# Nanobody substitutions against a lipoyl-binding domain

The target is a lipoyl-binding domain-containing protein from Actinomycetota.

Target sequence: MTEVRLPKPGDAITEAEVTEFFVDNGASVSEGDRLYSIATDKAEMDIEAPSSGTVSWKVEEGGTYQVGTAVAVIS

Starting nanobody, numbered sequentially: EVQLVESGGGLVQPGRSLTLSCAASGFIEDFKQVGWYRQAPGKQRELVAAIYGNMKMYADSVKGRFTISRDNAKNSIYLQMNSLRPEDTALYYCAADPRDSPGDFYWGQGTQVTVSS

Predicted structure:
Amino acid sequence: MTEVRLPKPGDAITEAEVTEFFVDNGASVSEGDRLYSIATDKAEMDIEAPSSGTVSWKVEEGGTYQVGTAVAVIS
Amino acid sequence: EVQLVESGGGLVQPGRSLTLSCAASGFIEDFKQVGWYRQAPGKQRELVAAIYGNMKMYADSVKGRFTISRDNAKNSIYLQMNSLRPEDTALYYCAADPRDSPGDFYWGQGTQVTVSS
């Protein structure tokens, strides 16, 4: 079981918007697949799956969350 | 105290490649997030690529062209930059976040990358 946490997108940035899930809740992914995207007012970036498994989303698409928030679990 | 020293910058033609290196004085595996940022003249510093735990992330503008890696034994972070474009011209900084704390990053002094014909 691998916890996927919201990374720090920039210096002094403490939160980011989760803009899009690239896979559905309960879908299977492989390590390195595009998992979700995040945005600030300065940049948008894609987050890759850190492991293979089944994705369980813990947050909602479109929400803004603090750095370190558990966004998903891959089991 | 942690020091980060970047190297590998230079002047290259569009379409060429460069590898940036960042040597850390601390134990790199103790950092929650390590990465590369860049700042073009007159712009704010932006994320290029980072490693958070085992998770890699890339700015949309560089995905598919740049690859970040980490070598804990050499206490180093690398950025392989392929298919360079003029818009990649910037001062590139190595950065490290030394725990799960949301505190400030440690920053290097930067290495200049210039892409022009």

All structures and binding effects described here are computed, and none has been measured.

## The binder's CDR2 and CDR3

The first candidate combines p.Met57Tyr in CDR2 with p.Phe105Gln in CDR3, and its predicted affinity is lower than that of the starting design, our initial running best. One site gains an aromatic ring while the other loses one. Neither binder can be placed reliably on the target, so there are no contacts to compare.

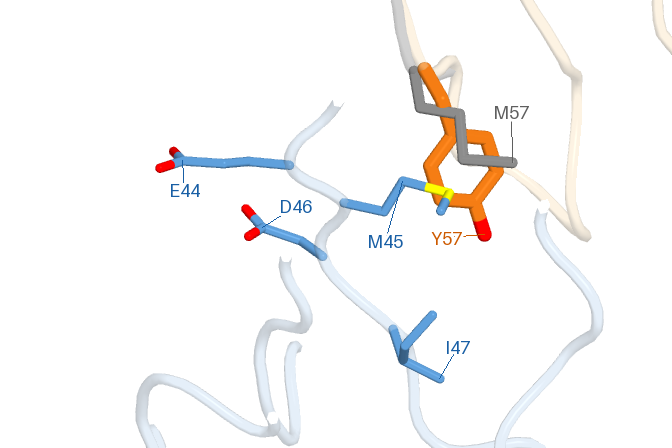
The binder's p.Met57Tyr site, with the old binder overlaid on the new pose, the old side chain gray, the new one orange and target Glu44 to Ile47 blue. Here and below, any dashes link polar atoms that lie close in one sampled model; the text follows the consensus of the predictions, so the two can differ.

The next change is p.Tyr52Phe with p.Met57Lys, both in CDR2, and the modelled hold on the target is looser. Position 52 gives up a hydroxyl and position 57 takes on a positive charge. The binding mode remains uncertain, and either substitution could be responsible.

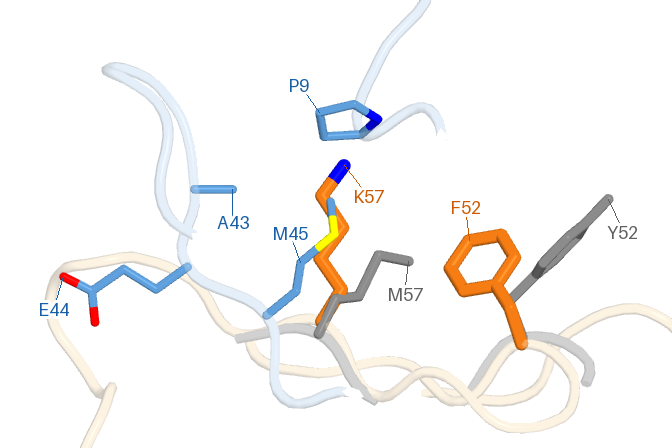
Substitutions p.Tyr52Phe and p.Met57Lys, old binder overlaid on the new pose, with target Pro9, Ala43, Glu44 and Met45.

With the running best as the baseline, p.Met57Gln alone lowers predicted affinity. Glutamine is about as long as methionine but ends in a polar amide. This suggests that hydrophobic character matters here, although there is no dependable pose to check the idea against.

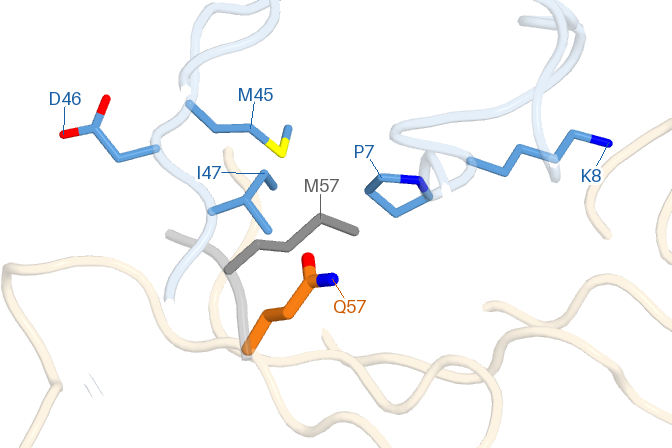
The binder's p.Met57Gln site with target Pro7, Lys8, Met45 and Ile47.

The p.Asp97Glu candidate, altered in CDR3, is expected to bind worse than the running best. The charge is unchanged, with the carboxylate moved out by one methylene. Neither complex is well defined, so the cause stays open.

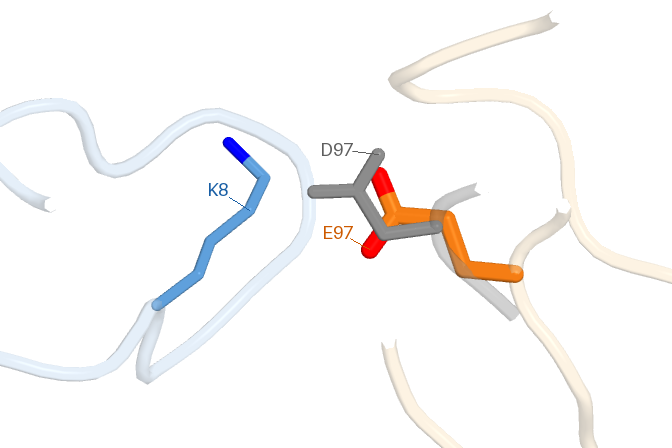
The binder's p.Asp97Glu site with target Lys8.

For p.Asp104Gln, also in CDR3, computed affinity is higher than that of the running best. The complex now settles into an interpretable pose, yet Gln104 makes no persistent contact with the target. Removing a negative charge may ease repulsion from this acidic protein, perhaps around its Asp11. The substitution is carried forward.

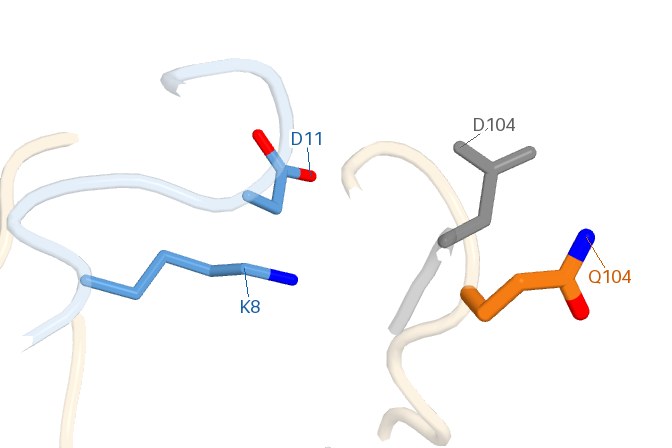
The binder's p.Asp104Gln site with target Lys8 and Asp11.

## Around the target's Lys8 loop

Change CDR1 by p.Gln33Ile, and the predicted hold becomes much looser. In the running best, Gln33 lies against target Lys8 and hydrogen-bonds to its backbone. Isoleucine's branched hydrocarbon side chain cannot make that bond, which may be why this candidate has no well-defined placement.

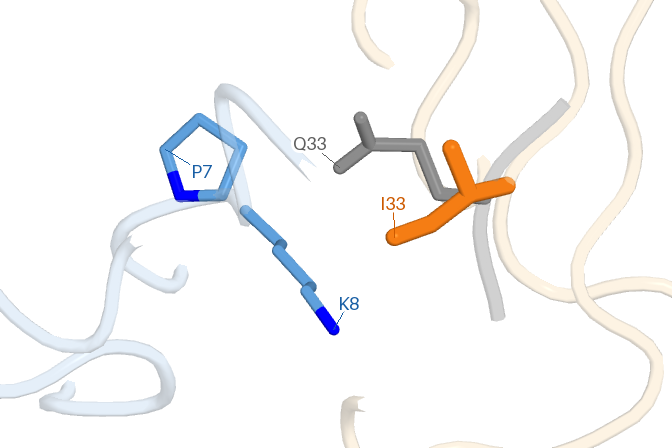
The binder's p.Gln33Ile site with target Pro7 and Lys8.

Relative to the running best, p.Ser101Thr in CDR3 keeps modelled affinity near baseline. Ser101 has no lasting partner on the target, whereas Thr101 makes a hydrogen bond through its backbone to target Lys8. An exposed hydrogen bond often just replaces one to water, which could explain the lack of benefit. Ser101 stays.

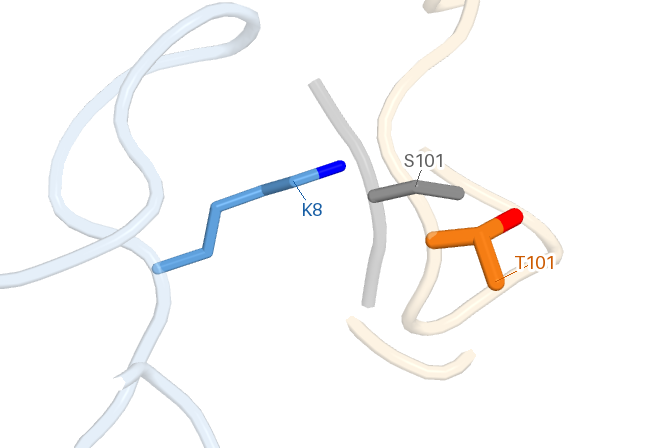
The binder's p.Ser101Thr site with target Lys8.

The candidate pairing p.Gln33Arg with p.Tyr52Glu is predicted to bind far worse. It replaces both the glutamine that bonds to the target's Lys8 backbone and the tyrosine that rests against target Arg5 and Pro7. No reliable pose remains, and this pair by itself cannot tell us which substitution does the damage.

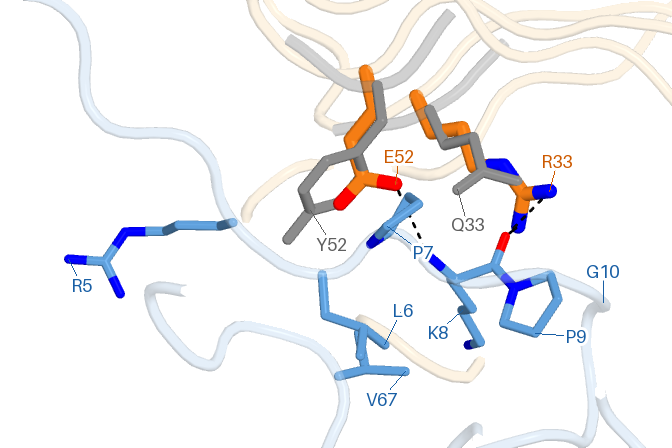
Substitutions p.Gln33Arg and p.Tyr52Glu with target Arg5 through Gly10 and Val67.

With p.Tyr52Glu alone, predicted affinity is far higher than that of the running best, and this candidate takes over. Glu52 still touches target Pro7 but gives up Arg5, so we cannot credit a salt bridge to that arginine.

The contacts shift more widely. Binder Tyr37 gains a hydrogen bond to the target's Asp11 backbone, and binder Asn54 and Asp60 now meet target Pro50 and Glu44, respectively, while binder Gln33 loses its packing against Lys8. Removing the bulky ring plausibly lets the whole face seat better. The comparison also points to Arg33 as the liability in the preceding pair.

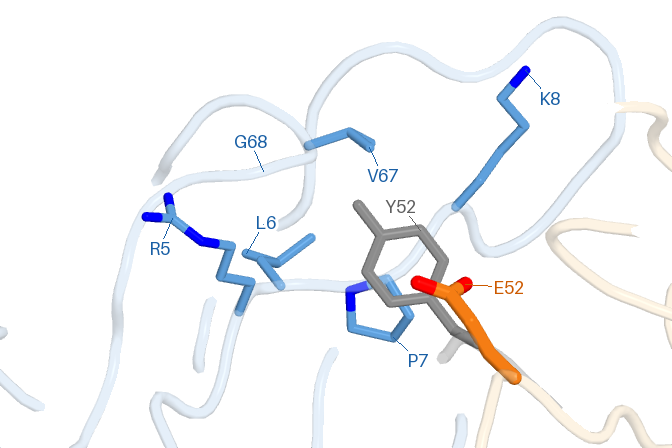
The binder's p.Tyr52Glu site with target Arg5 through Lys8, Val67 and Gly68.

The change p.Phe105Tyr in CDR3 leaves the computed hold neither appreciably tighter nor looser. Phe105 touches target Lys8 and Asp11, while the tyrosine keeps only Lys8 and its hydroxyl finds no hydrogen-bond partner on the target. The running best is unchanged.

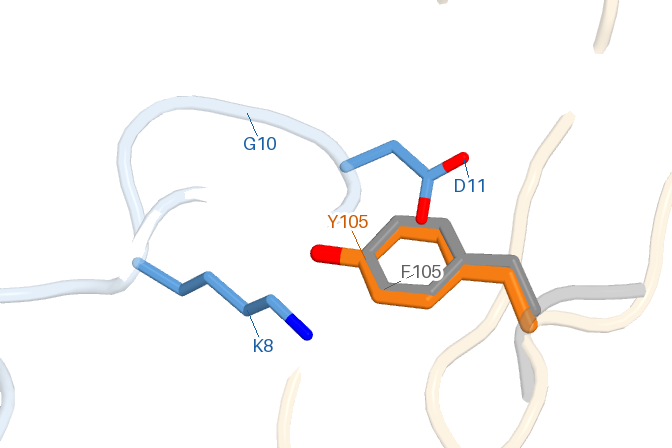
The binder's p.Phe105Tyr site with target Lys8, Gly10 and Asp11.

## The target's Ala43–Glu48 strand and neighbouring loops

Against the same baseline, p.Ala59His in CDR2 together with p.Phe105Tyr raises predicted affinity. Tyr105 again keeps target Lys8 and loses Asp11, and His59 sits against target Met45 as the alanine does. Since the tyrosine alone is neutral, the gain appears to come from histidine, whose ring may cover more of the methionine than a methyl can. Both substitutions are carried forward.

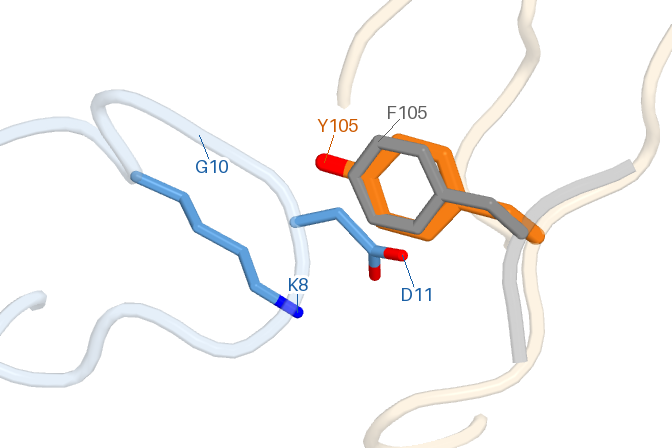
The p.Phe105Tyr site in the paired candidate, with target Lys8, Gly10 and Asp11.

The p.Met55Phe candidate is expected to bind far worse. In CDR2, Met55 lies against target Pro7 and Ile47, bridging the loop and the strand, whereas phenylalanine contacts Val4 and Pro50 instead. Binder Tyr37 also loses its contact with target Gly10, and a new hydrogen bond from binder Glu52 to the target's Lys8 backbone does not compensate. The rigid ring probably cannot fit where the flexible methionine does.

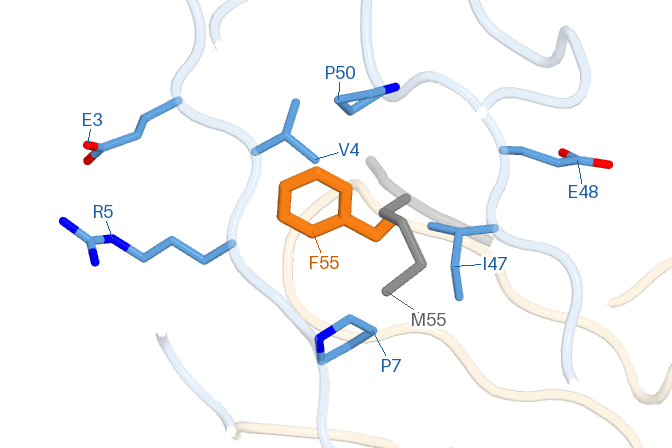
The binder's p.Met55Phe site with target Val4, Pro7, Ile47 and Pro50.

For p.Tyr58Phe in CDR2, modelled affinity is about the same as that of the running best. Either residue pairs its backbone with that of target Asp46 and leans on target Glu48. The hydroxyl seems dispensable for both interactions, but removing it offers no advantage, and Tyr58 is retained.

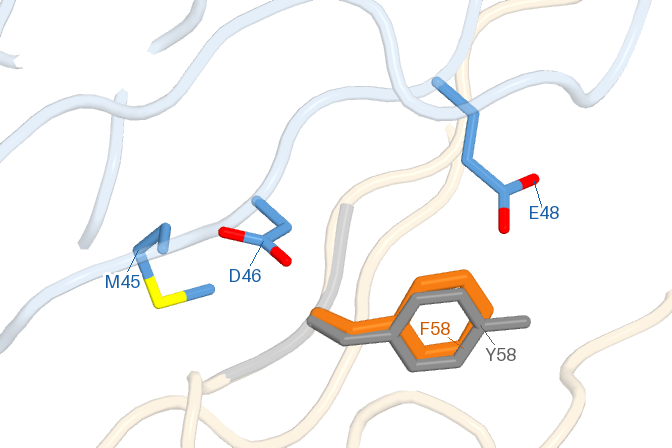
The binder's p.Tyr58Phe site with target Met45, Asp46 and Glu48.

Change CDR2 by p.Asn54Tyr, and the predicted hold loosens. Both side chains touch target Pro50, in the loop just past the strand. Aromatic rings often stack well on proline, so the contacts do not account for this loss.

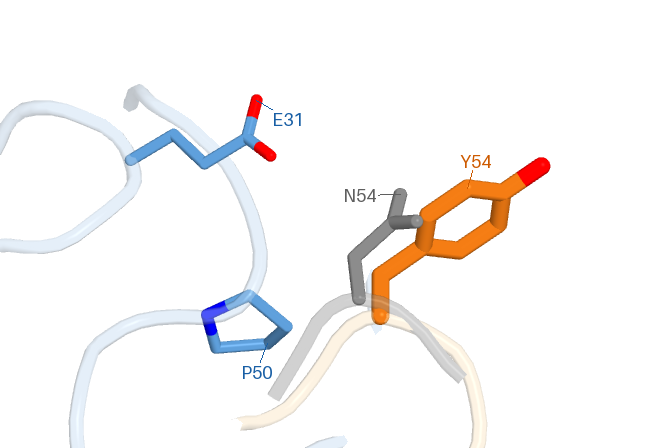
The binder's p.Asn54Tyr site with target Glu31 and Pro50.

Compared with the running best, p.Asp97Ser in CDR3 lowers computed affinity. Asp97 only grazes target Lys8, and the shorter, neutral serine has no consistent target contact. Losing that touch may contribute, though it is so marginal that an effect on the shape of CDR3 is also plausible.

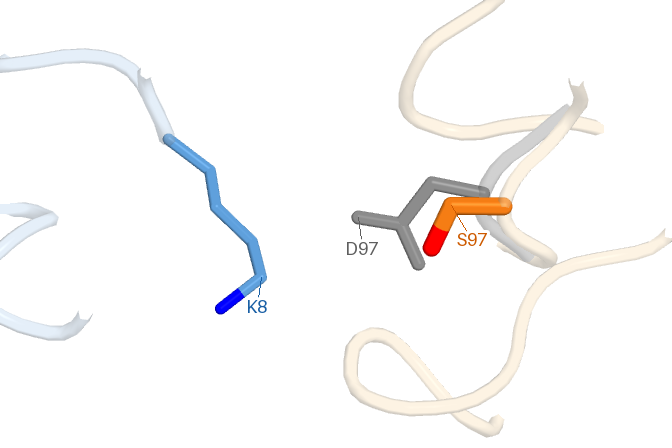
The binder's p.Asp97Ser site with target Lys8.

The p.Lys56Leu candidate is predicted to bind far worse. This CDR2 position keeps its main-chain hydrogen bond with target Glu48, and binder Glu52 even adds a bond to the target's Lys8 backbone. The direct contacts therefore leave the drop unexplained. One possibility is that lysine offers longer-range attraction to the acidic strand, which leucine cannot supply.

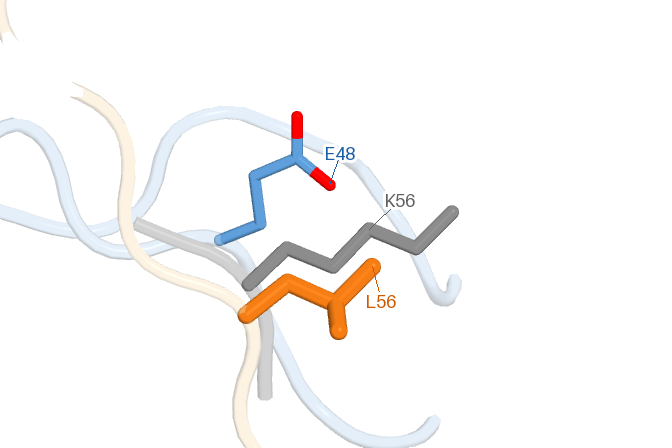
The binder's p.Lys56Leu site with target Glu48.

With p.Asp97Trp, predicted affinity is roughly level with that of the running best. The indole rests against target Lys8, which aspartate scarcely reaches. Binder Glu52 gains the bond to the Lys8 backbone, and binder Lys56 adds packing against target Glu48. These contacts may merely repay whatever is lost with the aspartate, and Asp97 stays.

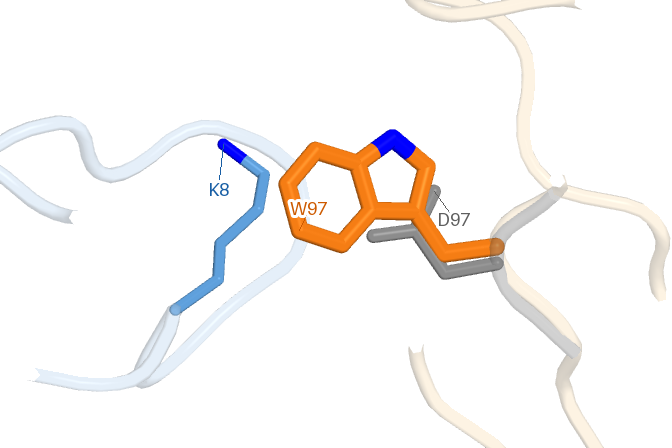
The binder's p.Asp97Trp site with target Lys8.

The change p.Met57Phe loosens the modelled hold. Met57 nestles among target Pro7, Pro9, Met45 and Ile47. Phenylalanine keeps the others but loses Pro9, and binder His59 comes away from target Met45. Taken with the earlier glutamine result, this suggests that the site needs a side chain both hydrophobic and pliable.

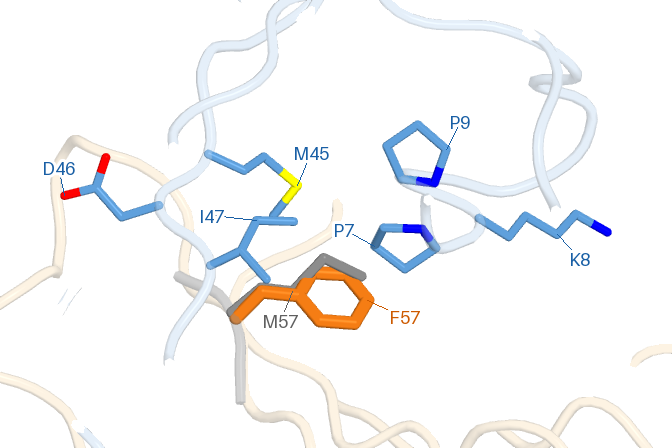
The binder's p.Met57Phe site with target Pro7, Pro9, Met45 and Ile47.

## The interface as a whole

The best design overall carries p.Tyr52Glu, p.Ala59His, p.Asp104Gln and p.Phe105Tyr. It is predicted to bind far better than the start, with a confidently modelled interface.

Its sequence: EVQLVESGGGLVQPGRSLTLSCAASGFIEDFKQVGWYRQAPGKQRELVAAIEGNMKMYHDSVKGRFTISRDNAKNSIYLQMNSLRPEDTALYYCAADPRDSPGQYYWGQGTQVTVSS

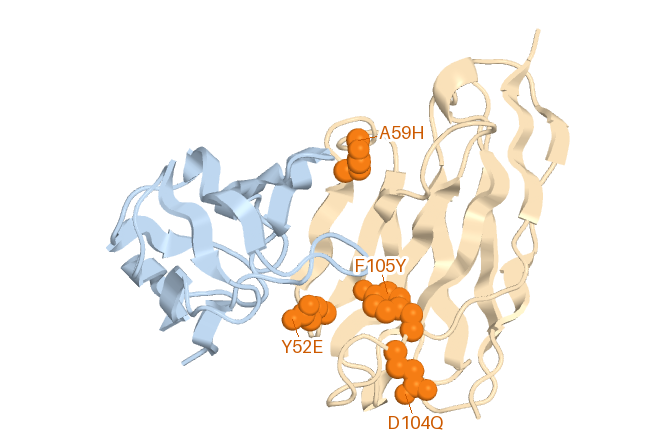
The whole final complex, with the target pale blue, the binder pale orange and side chains that differ from the start as orange spheres.

The predictions favor a binder whose CDR2 runs along the target's strand, with binder Lys56, Tyr58 and framework Asp60 pairing backbone to backbone with target Glu48, Asp46 and Glu44. Beside them, flexible methionines at binder positions 55 and 57 cover the hydrophobic patch around target Pro7 and Ile47, and His59 is preferred to alanine against target Met45. Position 56 does much better with lysine than leucine, while 58 accepts tyrosine or phenylalanine.

At the target's Lys8 loop, the models favor glutamine at binder position 33 to bond with the backbone, glutamate over tyrosine at 52, and neutral glutamine over aspartate at 104. The framework adds contacts that no substitution tests: binder Tyr37 and Trp107 meet target Asp11, Leu47 covers target Pro9 and Met45, Gln44 bonds to target Lys42, and Lys63 forms a salt bridge with target Asp46.

The predictions argue against the aromatic replacements tried at binder positions 54, 55 and 57, glutamine at 57, isoleucine or arginine at 33, and serine or glutamate at 97. Extra contact between CDR3 and target Lys8 brings no clear gain. What they favor is keeping the backbone hydrogen bonds and filling the space between the target's loop and strand with slender, flexible hydrophobic side chains.